The target was a DUF1433 domain-containing protein from Bacillaceae.

Target sequence: MNSEKNAFDDETISKAKSVTKSYVQNNYKEVQSIELTEPYINPMGAMTIDGEANNIGFSITINEDFSIAGISEEANFPSRKKECMKEACEY

Starting minibinder sequence: MKRLYIVTVYFENGERTYYFYDEELLRRFLRSLKEGGFSFEILDFKEEGNVVEIRLRVFYRRR

Predicted complex (target, then binder):
């Protein structure tokens, strides 16, 4: 098992976590807590952060320009805001 | 014109909803499922404007 901290510098890690928190807070209702793990490269070759919102798991994939490429939500994840259903709200 | 793919995946122990803002990422996801030994079945497919909604049932290929 390799630690990937050395694959990303501290500025990249900080920004990736920041956009992740902002994305979740701005696109989902009633988010009361967010916990994040360290970024890693997933098997598809993309920077990914695993985390929890209100203790429910999610995984988010981040582009090199720090835009969000995608997110996966476990069952019972906080509901998406209605106005953000067809297009992501700003983050 | 940017497409949003909303993929709801049902597996035996729960469900997971994916939002993909890049078609290539969706294709890589599906490929990774097959390479990982999973099979999937499309339960529903809808396209409305820029939004594509897909419902998948995913299960291990056990023989």
């Amino acid at each position: 098992m390799n630690s990937e901290k050395n694959a990303f510098d501290d500025e990249t890690i900080s920004k990736a976590k920041s956009v992740t928190k902002s994305y979740v807070q701005n696109n989902y209702k009633e988010v009361q807590s967010i916990e994040l793990t360290e970024p890693y490269i997933n098997p598809m070759g993309a920077m990914t952060i695993d985390g929890e919102a209100n203790n429910i798991g999610f995984s988010i994939t981040i582009n090199e320009d720090f835009s969000i490429a995608g997110i996966s939500e476990e069952a019972n994840f906080p509901s998406r805001k209605k106005e953000c259903m067809k297009e992501a709200c700003e983050y | 014109m940017k497409r949003l793919y909303i993929v709801t995946v049902y597996f035996e122990n729960g469900e997971r909803t994916y939002y993909f803002y890049d078609e290539e990422l969706l294709r890589r996801f599906l490929r990774s499922l097959k390479e990982g030994g999973f099979s999937f079945e499309i339960l529903d497919f809808k396209e409305e404007g820029n939004v594509v909604e897909i419902r998948l049932r995913v299960f291990y290929r056990r023989r």

All structures were computed, and every verdict on binding came from a predicted score for the interface rather than a measurement.

## Mutant 1: T17R

T17R was superior to the starting design by the score and became the current lead. On the binder's second strand, threonine and arginine both made a backbone hydrogen bond to target E73. A positive side chain near that glutamate may have been favorable, although no new contact appeared at this stage.

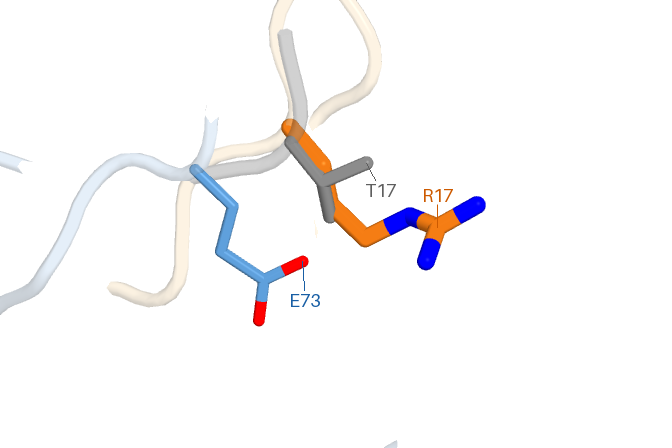
T17R beside target E73, with the old side chain gray, the new one orange and target residues blue. Throughout, dashed lines are the polar contacts of just the one model drawn; the text goes by what most predictions agree on, which may be fewer bonds.

## Mutant 2: Y21N

By the score, Y21N was far inferior to the current lead. From a binder loop, the tyrosine had hydrogen-bonded to target Y23 and R80, packed against Y23, I68, A69 and A88, and paired with the A69 backbone. With asparagine, the binder could not be placed reliably, probably because a small amide could not replace the ring's reach and surface.

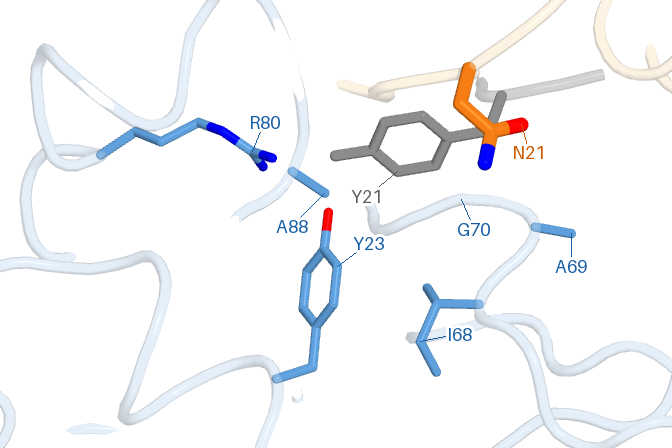
Y21N among target Y23, I68, A69, R80 and A88.

## Mutant 3: F29N

F29N, in the binder's first helix, scored as far inferior. Asparagine lay against target M44, which phenylalanine had only grazed, but binder Y21 lost its contact with target I68. The aromatic ring may have supported the binder's own fold and, through it, the interface.

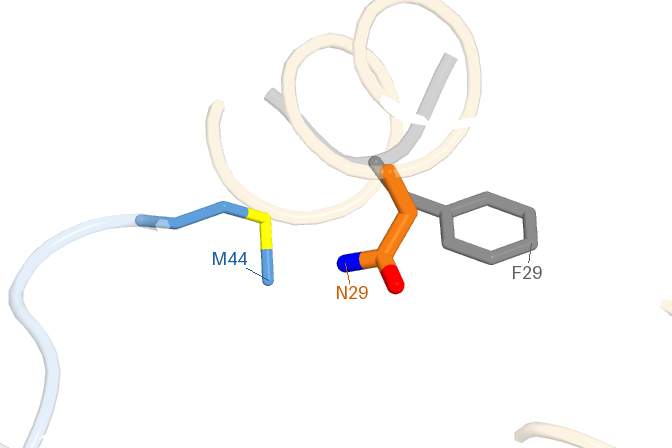
F29N near target M44.

## Mutant 4: R17A+F20W+R28K

The combination R17A+F20W+R28K proved far inferior by the score. The binder shifted: its W20 packed against target A69 and G70 and bonded to the A69 backbone, while the backbone bond to target E73 passed from binder position 17 to 16. Binder R16 lost its bonds to target S72 and E74, and binder position 28 left target M44. The strand pairing seemed to have slipped, but no single substitution could be blamed.

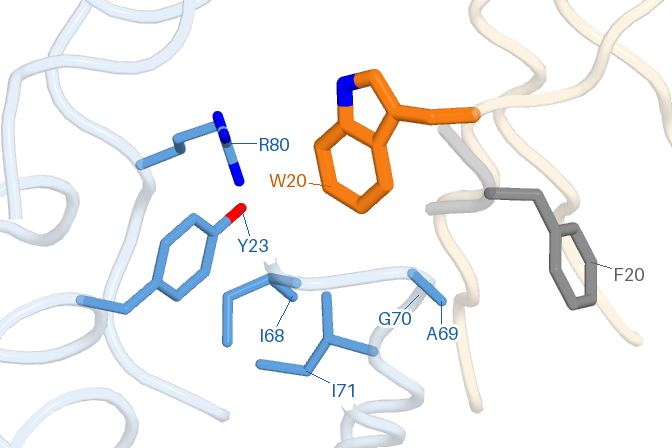
F20W with target A69, G70, I71 and nearby residues.

## Mutant 5: E48D

E48D left the score essentially unchanged and was not kept. On the binder's third strand, aspartate formed a salt bridge with target K86, where glutamate had made no lasting contact. Exposed charge pairs often barely repay the cost of shedding water, which may have applied here.

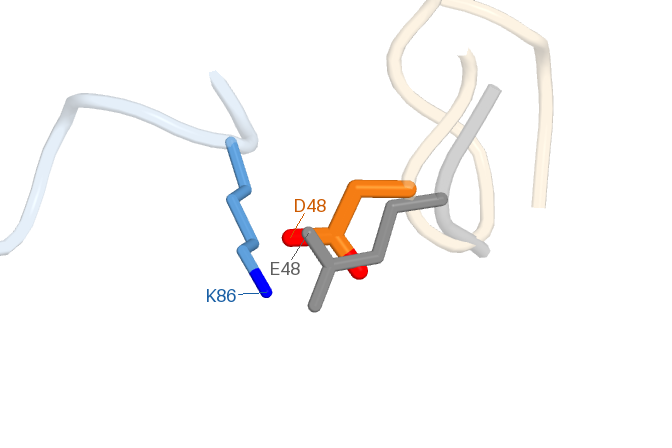
E48D beside target K86.

## Mutant 6: R16M

R16M was inferior to the current lead by the score. On the binder's second strand, arginine had hydrogen-bonded to target S72 and formed a salt bridge with E74. Methionine merely rested against E74, and binder Y21 lost touch with target I68. A long side chain without the charged, hydrogen-bonding tip was apparently insufficient.

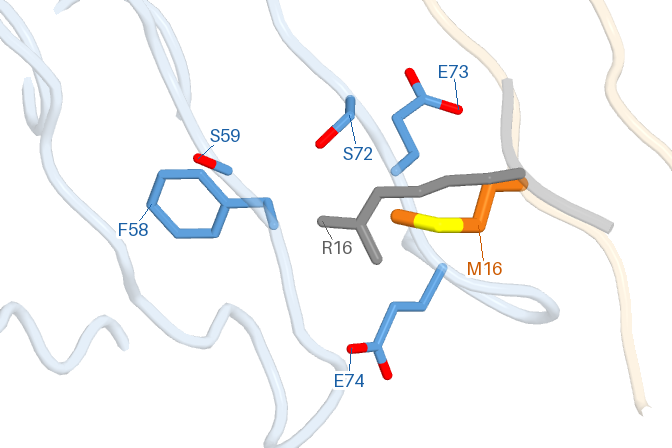
R16M with target S72, E73 and E74.

## Mutant 7: D22L

The score rated D22L far inferior. In this binder loop, aspartate had only brushed target A69, and leucine did little more, grazing N63 and A69. Binder L25, however, lost its packing against target M44. Aspartate often stabilizes the start of a helix, so leucine may have unsettled the helix that followed.

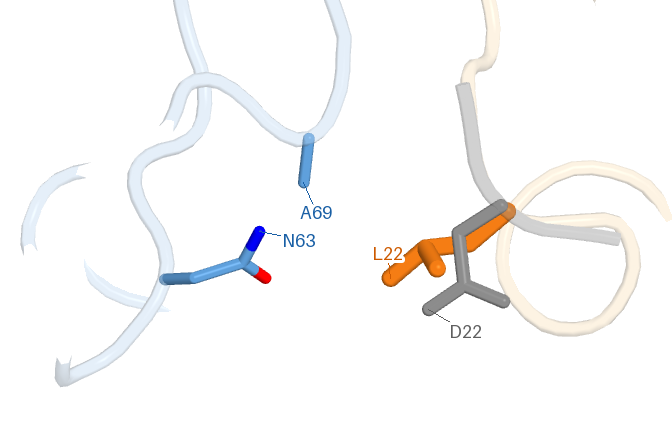
D22L near target N63 and A69.

## Mutant 8: Y21L

Y21L was far inferior by the score, and no dependable binding pose emerged. Leucine offered hydrophobic bulk but lacked the flat ring and hydroxyl with which tyrosine had engaged target Y23 and R80. Taken with Y21N, this suggested that the site needed broad packing and hydrogen bonding together.

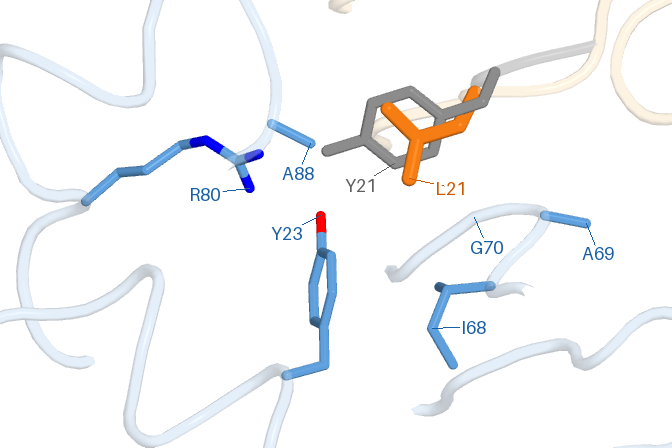
Y21L among target Y23, I68, A69, R80 and A88.

## Mutant 9: L4W

L4W, on the binder's first strand, gave a far inferior score. Leucine had rested on target K86, whereas tryptophan reached R80, E87 and A88 and hydrogen-bonded to the M85 backbone. Meanwhile, binder Y21 lost packing against target Y23 and I68, and binder L25 left target M44. The large ring seemed to gain its contacts at the expense of more valuable ones.

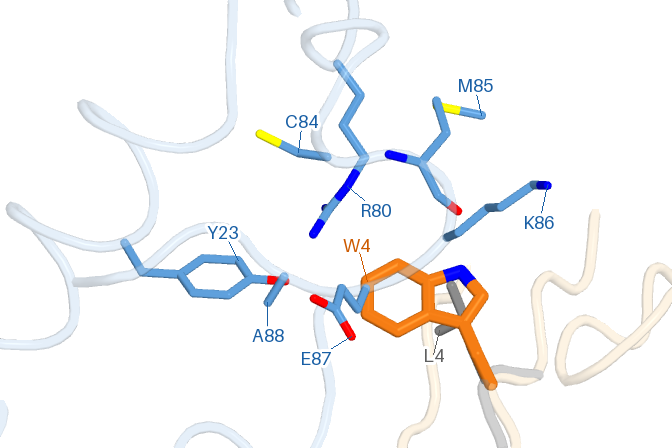
L4W with target R80, M85, K86, E87 and A88.

## Mutant 10: Y19T

Y19T was far superior by the score and joined T17R in the current lead. On the binder's second strand, tyrosine had packed against target I71, E73 and R80. Threonine kept the backbone bond to I71 and exchanged that packing for a hydrogen bond to R80, while binder R16 gained contact with target E73. A compact, polar residue that favors strands may have let the two chains fit together more comfortably.

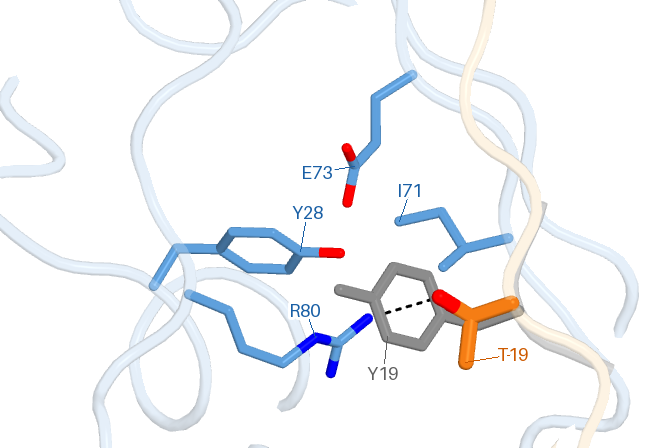
Y19T with target Y28, I71, E73 and R80.

## Mutant 11: G36Q

G36Q scored about level with the current lead and was set aside. Neither residue at this position in the binder's first helix touched the target consistently, which fitted the neutral result.

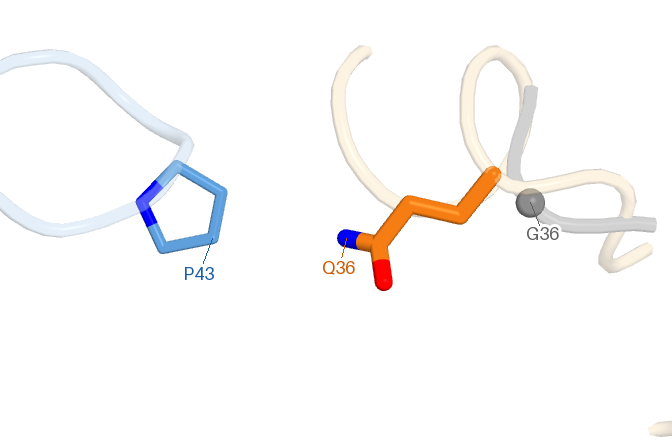
G36Q with target P43.

## Mutant 12: R16N

With R16N, the design was inferior by the score. Asparagine only skimmed target E73 and E74, giving up arginine's hydrogen bond to S72 and salt bridge to E74. Binder R17 gained packing against target E73, evidently too little to compensate. Polarity without length and charge appeared insufficient.

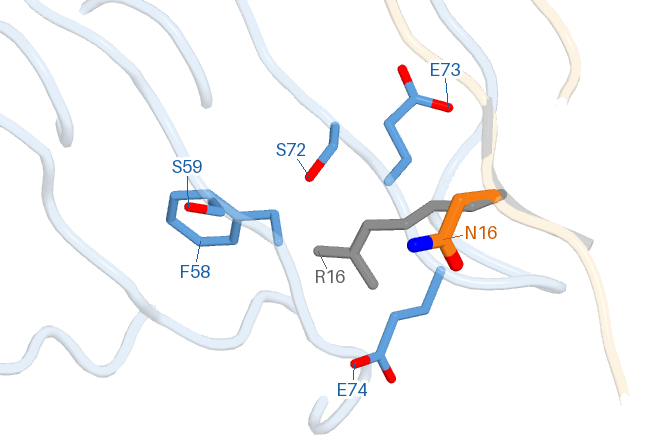
R16N with target S72, E73 and E74.

## Mutant 13: D22S+R28K+R62N

D22S+R28K+R62N was superior by the score, and all three substitutions entered the current lead. Binder position 22 lost its faint contact with target A69, and binder K28 lay against target M44 as arginine had. Binder loop position 62 stayed clear of the target, while binder R16 stopped packing against target E73. These contacts did not explain the gain, and no substitution could be credited alone.

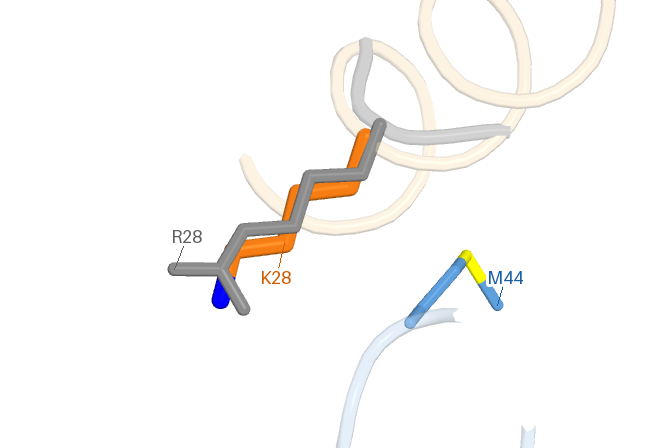
R28K beside target M44.

## Mutant 14: R17T

The reversion R17T came out far inferior by the score. In the current lead, binder R17 now held target E73 through a salt bridge as well as the backbone bond, and with threonine no reliable pose was found. Since the starting design had docked with threonine here, the intervening substitutions may have increased the dependence on arginine.

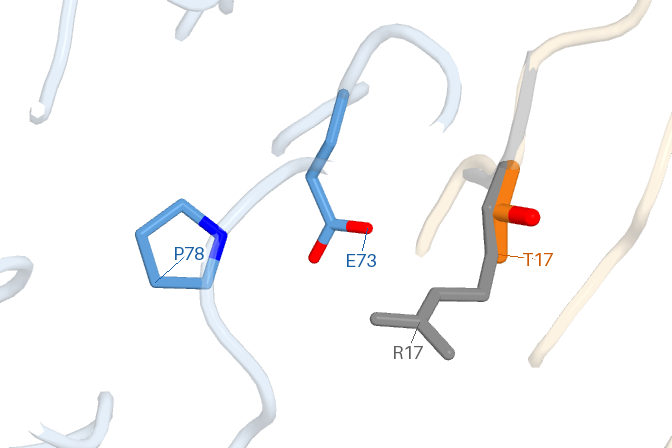
R17T overlaid on the earlier design's pose, with target E73 and P78.

## Mutant 15: K28S

K28S made no appreciable difference to the score, so lysine stayed. Serine still contacted target M44 from the binder's helix, suggesting that this position required neither a long side chain nor a positive charge.

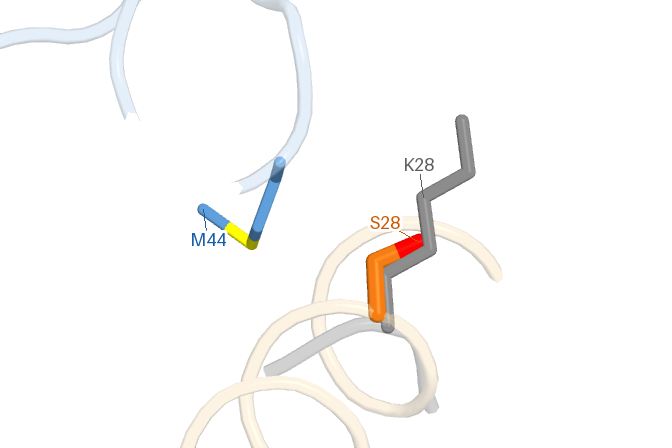
K28S beside target M44.

## Mutant 16: L4Y+R16T+F20Y

By the score, L4Y+R16T+F20Y was far inferior. The binder moved, with its Y4 against target M85, its Y20 against A69 and G70, and its T16 scarcely reaching S72. Binder K2, V9 and F11 found new contacts, but binder R17 lost both bonds to target E73, and binder T19 lost its bond to target R80. Disruption of this polar network was a plausible cause, though each substitution's share was unknown.

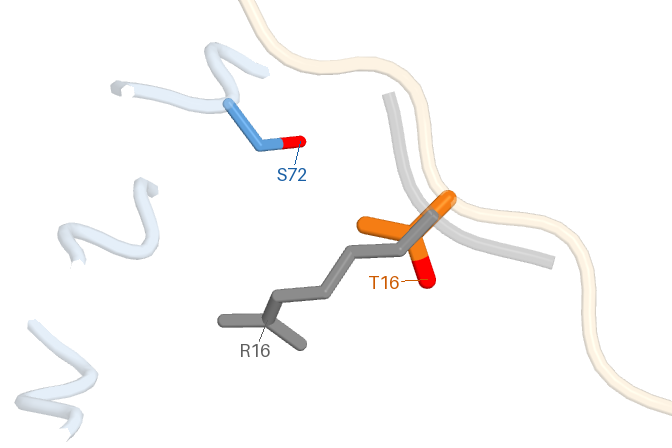
R16T near target S72, with the old binder overlaid on the new pose.

## Mutant 17: R16S

R16S yielded a far inferior score and no trustworthy pose. Short, neutral serine presumably could not replace arginine's links to target S72 and E74. As with methionine and asparagine, the loss was consistent with a need for a long, positively charged side chain.

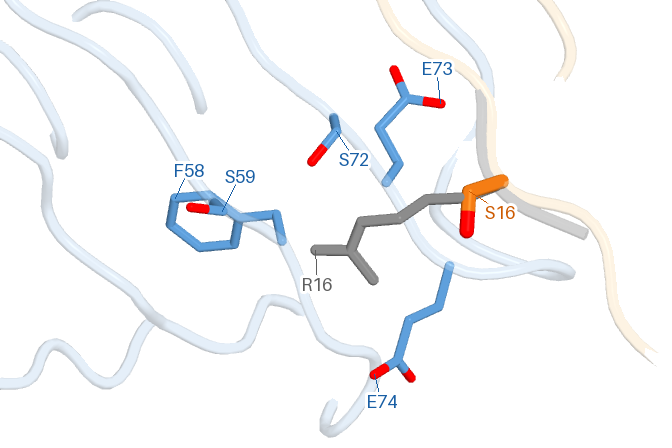
R16S overlaid on the earlier design's pose, with target S72, E73 and E74.

## Mutant 18: E15P+G36Q+Y60P

E15P+G36Q+Y60P was comparable to the current lead by the score and was not adopted. Binder position 15 remained at the fringe of the interface, near target A75, and binder positions 36 and 60 made no persistent target contact. Proline usually disrupts strands, so an unchanged interface score did not establish that the fold would tolerate it.

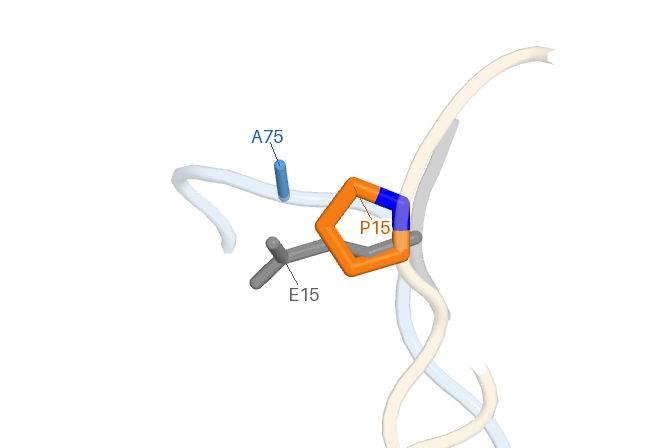
E15P near target A75.

## Mutant 19: R17T+F20L+N50H

R17T+F20L+N50H was far inferior by the score, and its placement on the target was uncertain. In the current lead, binder R17 had bonded to target E73, binder F20 had brushed target A69 and G70, and binder loop residue N50 had hydrogen-bonded to the target K86 backbone. R17T alone had produced a similar result, so the other two substitutions could not be judged.

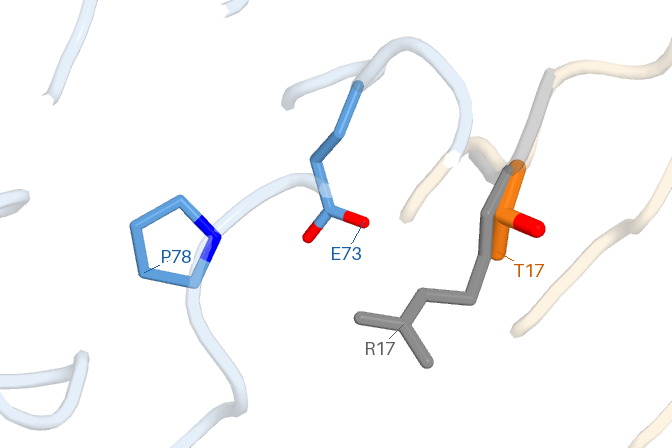
R17T from the triple mutant, overlaid on the earlier design's pose with target E73 and P78.

## The final design and the target's preferences

The best design carried T17R+Y19T+D22S+R28K+R62N. It was far superior to the starting design by the score, and its interface was predicted with confidence.

Final sequence: MKRLYIVTVYFENGERRYTFYSEELLRKFLRSLKEGGFSFEILDFKEEGNVVEIRLRVFYRNR

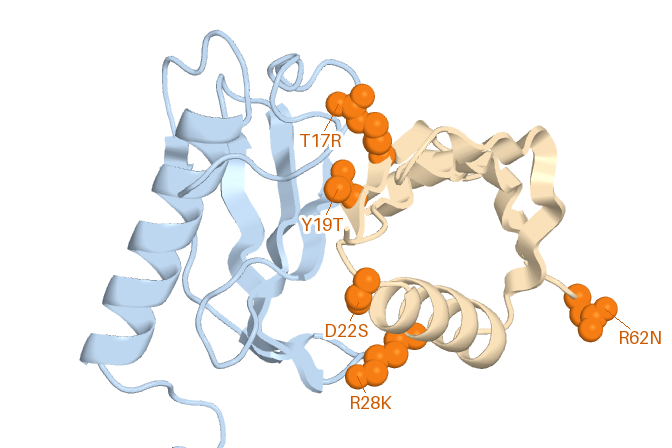
The final complex, with the target pale blue, the binder pale orange and side chains differing from the start as orange spheres.

The predictions favored a binder whose second strand and adjoining loop paired with the target backbone at E73, I71 and A69. Along that edge, they preferred arginines at binder positions 16 and 17, facing target E74 and E73, and a small, polar threonine at 19, bonding to target R80. At binder position 21, they favored tyrosine, which combined aromatic packing with hydrogen bonds to target Y23 and R80. On the flanks, binder L25 covered target M44 and A69, while binder L4, N50 and V51 met target K86. Binder position 28 accepted either a long or a short side chain.

The predictions disfavored removing either arginine, shrinking binder Y21, or placing tryptophan at binder position 4, leucine at 22 or asparagine at 29. Added contacts brought no predicted benefit when they displaced the paired strand or loosened the packing of binder Y21 and L25.